How can a small protein hold on to a surface that mixes greasy helical side chains, the hydrogen-bonding edge of a strand and scattered charges? That is the problem posed by this site on an alpha/beta fold hydrolase from Alphaproteobacteria.

Target sequence: MGLTAEGTSKFIQAGKHRLHYHEAGEGPALLMIHGGGPGAGGWSNYRRNIDAFAKHFRVIIPDLPGFSQSDKPVIDGSIYKYYADSMRDLLDVLGVDKAHIIGNSLGGATTLKLALDTPERADRLVLMGPGGGLQIYTPRPS

Starting minibinder: MDFTDEEIEAFIAEMDVPSDTEEGRIQRKVLRAFAKTKGAVVIDFDEKRRIKRVIIFDENGNERELELKDD

The two are predicted to dock like this:
């Protein structure tokens, strides 16, 4: 399976932001949230994982506000709340009630905030700290 | 990347978890574990959407369960 950035790329208005995301596969929803740093985005973080996960999940890989092809707002207040609210809005507009969520570094913190604020939207969480990579750990929904 | 104790506490404060509840205490413990880990943290929830179980994987894939009970 050779999913591409172009072949999976989508845009959607999620609350106050126009967000870019990649979507592939069918099944239970899996939201994969990228980490920070220069040039960071959903594809750069998860391009090596999308093929495997898309065999079992509806994979959703967004670019957070301020990153890659998503809107670049001025963020005021708590960044983790801001990102978590944006991801909740994305799930809402995509019609996803509940998702397994994988988050890398900044995306892990975002995942935690989302799950703590709106626990009904989260199934299993996998949070990678600094230096962790999906090739070391690939969770299954069971 | 290793965070200082001050950086970890600032992170936890920004998450704005409940201050005087058992659930808040557990949430802080999980946030601290996440901030310190170089591997992964897997979190399961119970039917009331409270943290039920937390498994920490180190960078070599060895796992341990985080003790949620307080002394």
């Amino acid at each position: 399976m050779g999913l591409t950035a172009e072949g999976t790329s989508k845009f959607i208005q999620a609350g106050k932001h126009r967000l870019h995301y990649h979507e592939a596969g069918e099944g239970p929803a899996l939201l994969m949230i990228h980490g920070g740093g220069p040039g960071a985005g959903g594809w750069s973080n998860y391009r090596r994982n999308i093929d495997a996960f898309a065999k079992h999940f509806r994979v959703i890989i967004p670019d957070l506000p301020g990153f890659s092809q998503s809107d670049k707002p001025v963020i005021d207040g708590s960044i983790y709340k801001y990102y978590a609210d944006s991801m909740r809005d994305l799930l809402d507009v995509l019609g996803v009630d509940k998702a397994h969520i994988i988050g890398n570094s900044l995306g892990g913190a975002t995942t935690l905030k989302l799950a703590l604020d709106t626990p009904e939207r989260a199934d299993r969480l996998v949070l990678m700290g600094p230096g962790g990579g999906l090739q070391i750990y690939t969770p299954r929904p069971s | 990347m290793d965070f200082t104790d001050e950086e970890i506490e600032a992170f936890i404060a920004e998450m704005d978890v409940p201050s005087d509840t058992e659930e808040g205490r557990i949430q802080r413990k999980v946030l601290r574990a996440f901030a310190k880990t170089k591997g992964a943290v897997v979190i399961d929830f119970d039917e009331k959407r409270r943290i039920k179980r937390v498994i920490i994987f180190d960078e070599n894939g060895n796992e341990r369960e985080l003790e949620l009970k307080d002394d």

Every structure here, and every gain, loss or tie, is estimated by computation rather than measured.

At the start, two binder helices lie against the target around Tyr80 and Leu112, while a binder strand pairs with the target strand bearing Leu125 and Leu127. The binder has 71 residues, and all target residues named here have higher numbers. Each candidate is made from, and compared with, the best design so far, called the baseline.

What happens if Ala40, in the binder's pairing strand, changes to Pro?

Result: The change is computed to be favorable, and Pro40 enters the baseline. Alanine grazes target Leu127 and Met128, whereas proline grazes only Leu127, and binder Gly39 loses its backbone hydrogen bond with target Gly129. These contacts do not explain the gain, though proline's ring may steady a useful backbone shape.

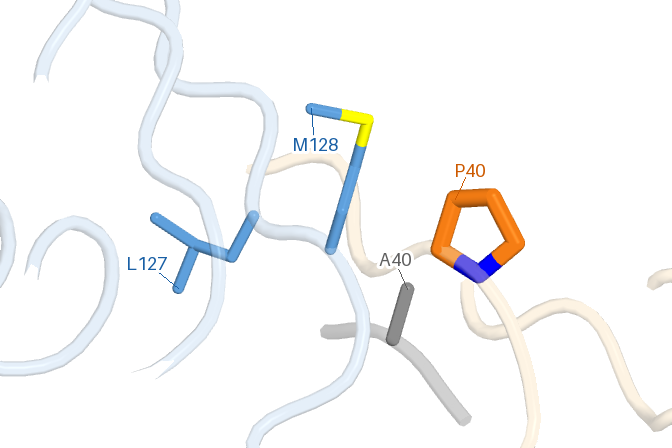
Ala40 to Pro, with the old side chain in gray, the new one in orange, and target Leu127 and Met128 in blue. These views use one predicted model apiece and draw its polar contacts as dashes; the text follows the consensus of the predictions, so the two can differ.

How does the binder fare with Phe34 to Leu in its second helix, together with Pro40 to Met?

Result: This candidate is far inferior by the score and is dropped. Phe34 spans target Gly108, Ala109, Leu112, Leu127 and Pro130, while leucine reaches only Leu127. Met40 gains contact with target Val126, Met128 and Tyr137, and the Gly39 hydrogen bond returns. Losing the broad aromatic ring is a plausible cause, but the helpful proline disappears at the same time.

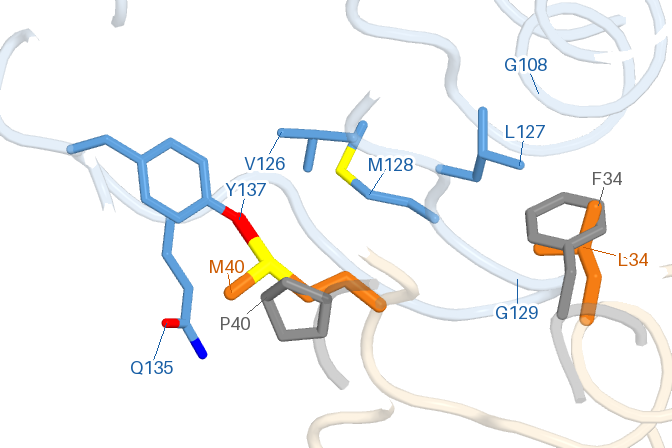
Phe34 to Leu and Pro40 to Met, near target residues including Gly108, Val126, Leu127, Met128 and Tyr137.

What does Asp44 to Trp do on the pairing strand?

Result: It is expected to hurt, so Asp44 stays. Aspartate forms a salt bridge with target Arg124, and tryptophan merely rests against that arginine. Binder Arg53 no longer sits near the like charge of Arg124, but this relief apparently does not repay the lost charge pair.

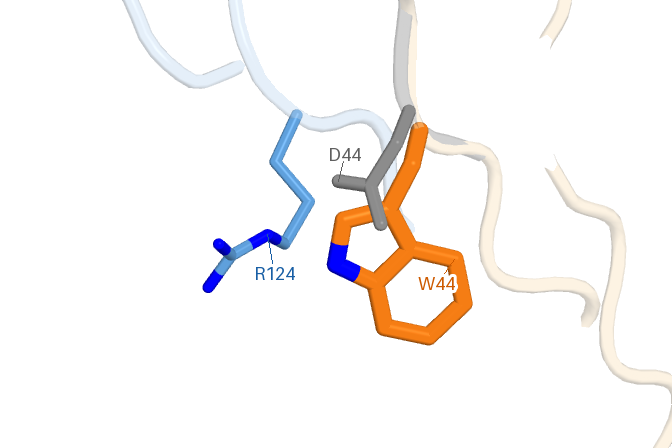
Asp44 to Trp beside target Arg124.

In the binder's first helix, what follows from changing Met15 to Leu?

Result: The change is computed to be strongly unfavorable, and Met15 is kept. Both residues touch target Tyr80 and Lys113 and hydrogen-bond to Lys113 through their backbone, but only methionine reaches Leu112. Binder Glu14 also loses contact with target Ser78. Branched leucine may fit this space less well than a long, flexible chain.

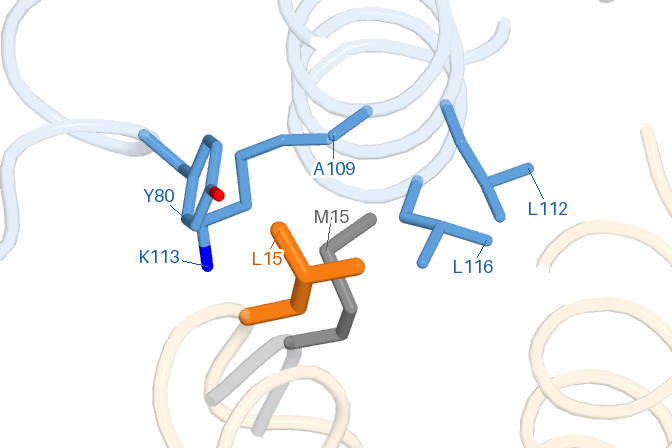
Met15 to Leu among target Tyr80, Ala109, Leu112, Lys113 and Leu116.

What if the same helix gains a hydroxyl group, through Phe11 to Tyr?

Result: The candidate is about level by the score, and the baseline stands. Phenylalanine lies against target Tyr80 and Ala109, while tyrosine keeps only Tyr80. Binder Met15 picks up Ala109 and gives up Leu112, so the rearrangements may offset each other. This also suggests that losing Leu112 is not the whole explanation for the Leu15 result.

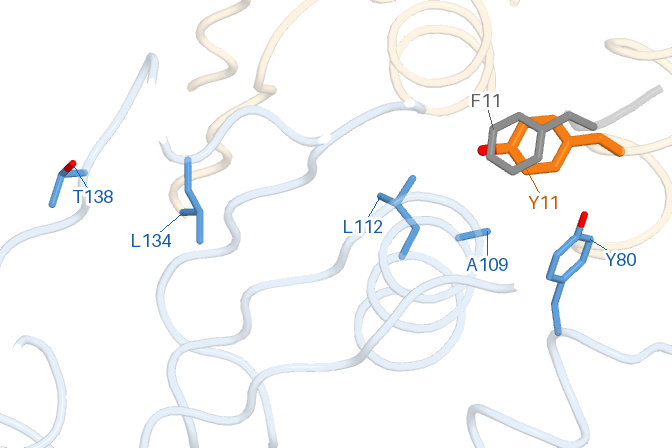
Phe11 to Tyr, near target residues including Tyr80, Ala109 and Leu112.

What comes of combining Ala35 to Met, in the second helix, with Ile43 to Val, in the pairing strand?

Result: The pair is expected to help, and both changes are carried forward. Position 35 only brushes target Pro130 either way. Valine keeps isoleucine's backbone hydrogen bond and side-chain contact with target Leu125, while binder Val42 loses contact with target Val126. The contacts offer no clear reason for the gain, and neither change can be credited alone.

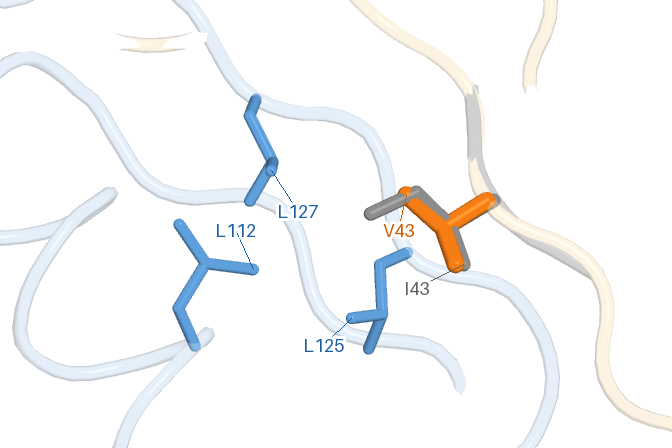
Ile43 to Val beside target Leu112, Leu125 and Leu127.

How does a polar ring do in the first helix, with Met15 to His?

Result: It is inferior by the score, so methionine remains. Histidine still meets target Tyr80, Leu112 and Lys113. The hydrogen bond to Lys113 gives way to one with the backbone of target Ala109, and binder Asp16 gains a salt bridge with Lys113. Taken with the leucine result, this suggests that the spot prefers a side chain that is both flexible and nonpolar.

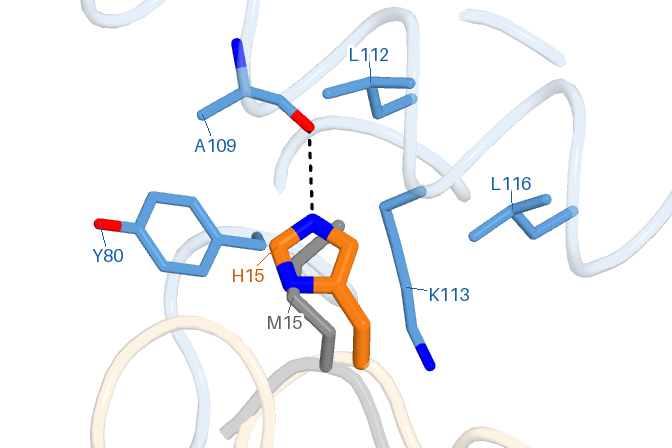
Met15 to His among target Tyr80, Ala109, Leu112, Lys113 and Leu116.

What is the effect of Gln27 to Leu in the second helix?

Result: The change is computed to be unfavorable and is set aside. Glutamine touches target Leu116, and leucine adds Leu112, but the binder shifts its position. Binder Glu23 and Ile26 gain contact with Leu116, while Phe11, Leu31 and Phe34 part from target Tyr80, Leu112 and Gly108, respectively. A local hydrophobic gain seems to come at the cost of packing elsewhere.

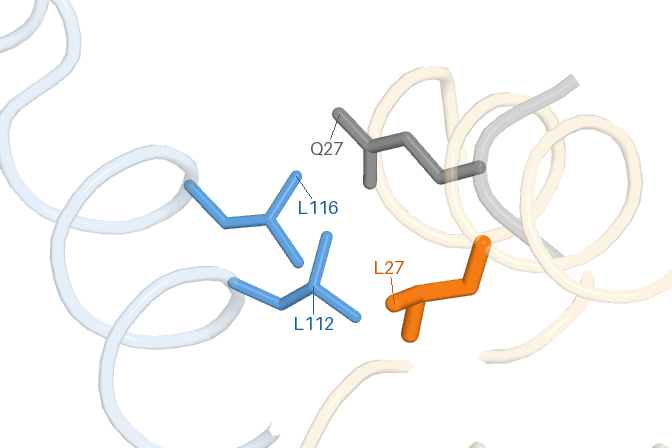
Gln27 to Leu beside target Leu112 and Leu116.

What about Asp16 to Ile in a binder loop, along with Asp44 to Glu?

Result: Together they are computed to be roughly neutral, and neither is adopted. Position 16 trades a glancing contact with target Lys113 for one with Leu116. Glu44 keeps the salt bridge to target Arg124 and also lies against it, which fits the idea that negative charge matters more here than length.

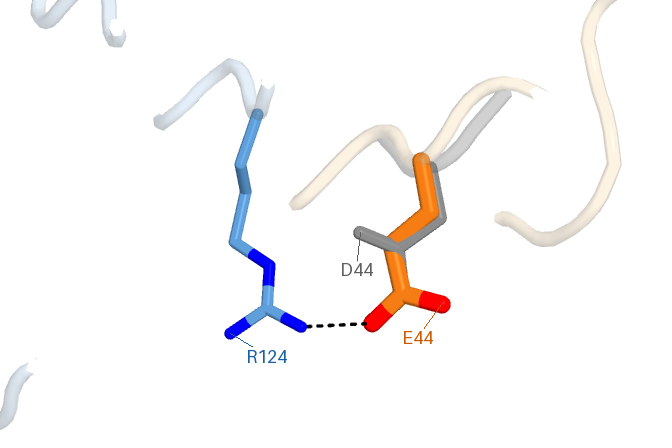
Asp44 to Glu beside target Arg124.

How does a candidate fare with Phe3 to Met, near the binder's N-terminus, and Asp44 to Lys?

Result: The combination is expected to hurt, and the baseline holds. Phe3 rests on target Pro130, whereas methionine finds no lasting partner. Lys44 replaces the salt bridge with a positive charge next to target Arg124. Either change could be responsible, although the charge reversal agrees with the earlier signs that position 44 favors an acid.

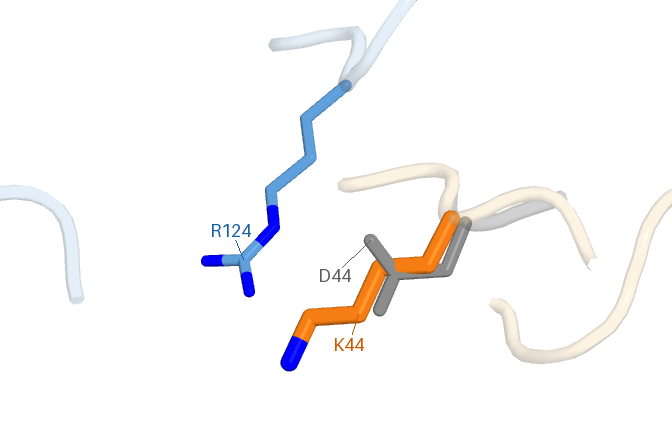
Asp44 to Lys beside target Arg124.

What happens when the pairing strand takes Val43 to Leu?

Result: This candidate is inferior by the score, and Val43 stays. Leucine preserves the backbone hydrogen bond and packing with target Leu125 and adds contact with Leu127, so the contacts do not account for the loss. One possibility is that valine and isoleucine, which branch next to the backbone, suit a strand better.

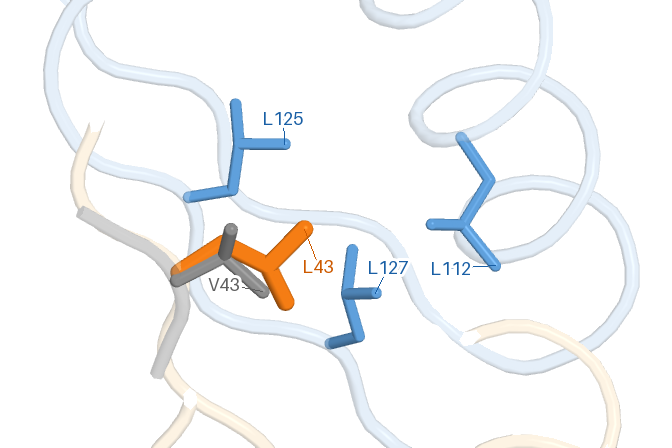
Val43 to Leu beside target Leu112, Leu125 and Leu127.

Where do Val41 to Glu, in the pairing strand, and Arg49 to Val, in the following loop, lead?

Result: They are computed to be strongly unfavorable and are discarded. In the baseline, Val41 has a backbone hydrogen bond and side-chain contact with target Leu127, and Arg49 hydrogen-bonds to the backbone of target Pro119 and Ala122. The candidate cannot be placed reliably on the target, so its contacts are unknown. A charge beside nonpolar Leu127 is a reasonable suspect, but it is not tested alone.

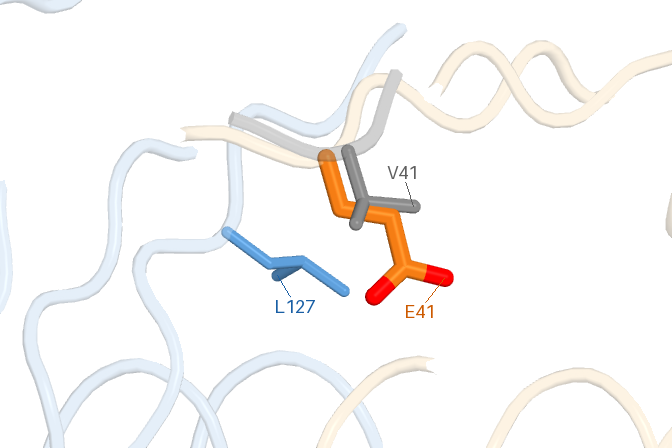
Val41 to Glu, shown with target Leu127.

What if the second helix receives both Glu23 to Arg and Leu31 to Met?

Result: The candidate is superior by the score and becomes the baseline. Glu23 has no stable target contact, while arginine lightly touches Pro119. Leu31 sits against target Leu112, whereas methionine only skims Leu112 and Leu116. Binder Phe45 also gains contact with target Asp123. These modest differences do not reveal which change helps, or why.

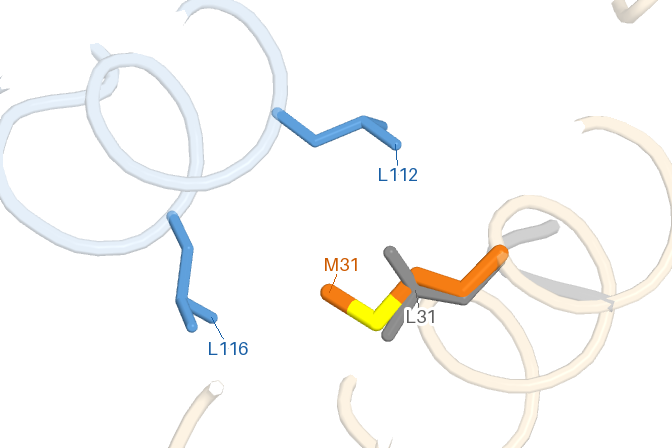
Leu31 to Met beside target Leu112 and Leu116.

What does Arg49 to Ser do by itself?

Result: It is expected to help, and Ser49 joins the baseline. Serine gives up arginine's hydrogen bonds to the target backbone but still touches Pro119, and it removes a positive charge from near target Lys98. Binder Phe45 gains contact with target Ala122. Reduced repulsion and closer neighboring packing may outweigh the lost bonds.

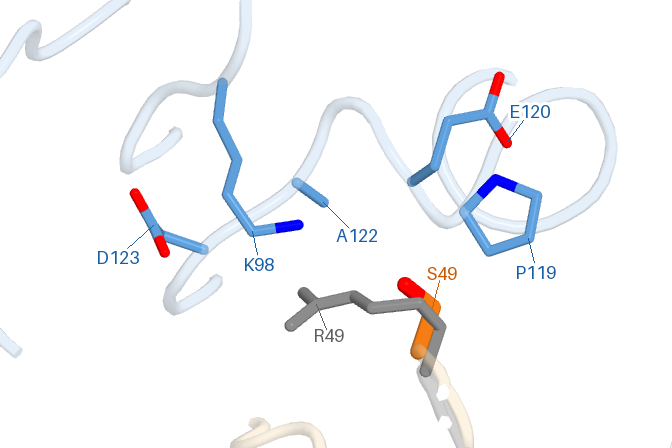
Arg49 to Ser among target Lys98, Pro119, Glu120, Ala122 and Asp123.

How does the design respond to Thr37 to Ala, in the loop before the pairing strand?

Result: The change is expected to make little difference, and Thr37 is retained. Threonine only grazes target Gly129 and alanine makes no consistent contact, so there seems to be little to lose.

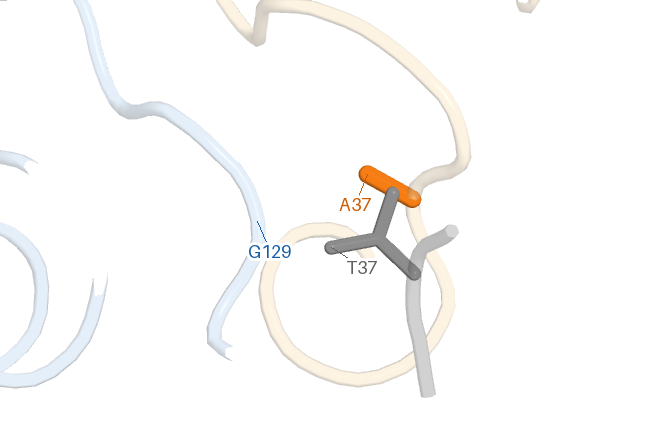
Thr37 to Ala beside target Gly129.

With Arg23, Met31 and Ser49 now in the binder, what does Val43 to Leu do?

Result: Here it is far inferior by the score, and valine is kept. Leucine again adds target Leu127 to its contacts with Leu125. This time binder Val41 loses its packing against Leu127 and Phe45 loses target Asp123, although Phe3 gains target Leu134. The larger side chain may crowd its strand neighbors, at a cost that depends on the rest of the design.

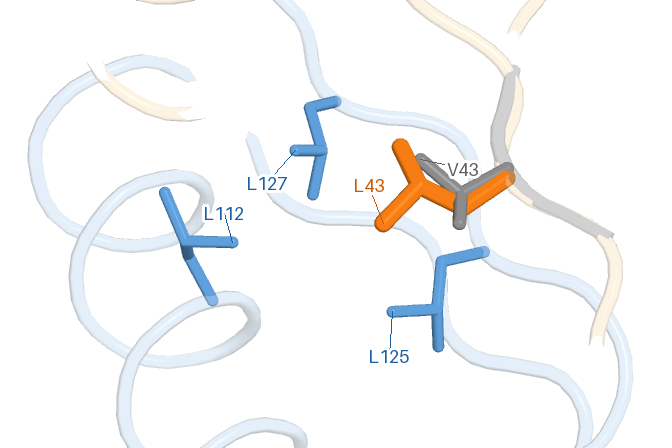
Val43 to Leu, shown with target Leu112, Leu125 and Leu127.

The best design overall carries Glu23 to Arg, Leu31 to Met, Ala35 to Met, Ala40 to Pro, Ile43 to Val and Arg49 to Ser. It is far superior to the start by the score, and its interface is predicted with confidence.

Final sequence: MDFTDEEIEAFIAEMDVPSDTERGRIQRKVMRAFMKTKGPVVVDFDEKSRIKRVIIFDENGNERELELKDD

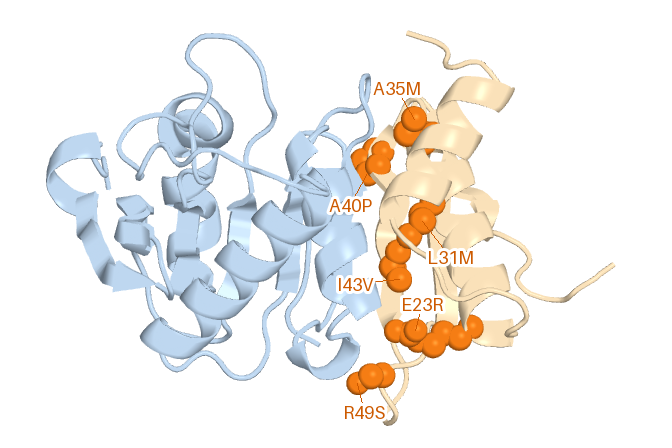
The whole final complex, with the target in pale blue, the binder in pale orange, and side chains that differ from the start as orange spheres.

What, then, does this target want from a binder? Against its helices, the predictions favor nonpolar side chains of particular shapes: an aromatic ring at binder position 11 for target Tyr80, flexible methionine at 15 for Tyr80, Leu112 and Lys113, and probably a broad phenylalanine at 34 reaching from Gly108 to Leu127. Binder Phe3 and Gln27 extend this surface to target Pro130 and Leu116.

Along the target strand, the predictions favor backbone pairing through compact valines at binder positions 41 and 43, flanked by Pro40 and Phe45. They also favor an acid at 44 facing target Arg124, and small, uncharged serine at 49, where arginine comes close to target Lys98.

They weigh against leucine or histidine at binder position 15, leucine at 27 or 43, loss of the acid at 44 and, less certainly, a charge at 41. Added contacts alone are a poor guide here, since several candidates gain them and still fare worse in the predictions.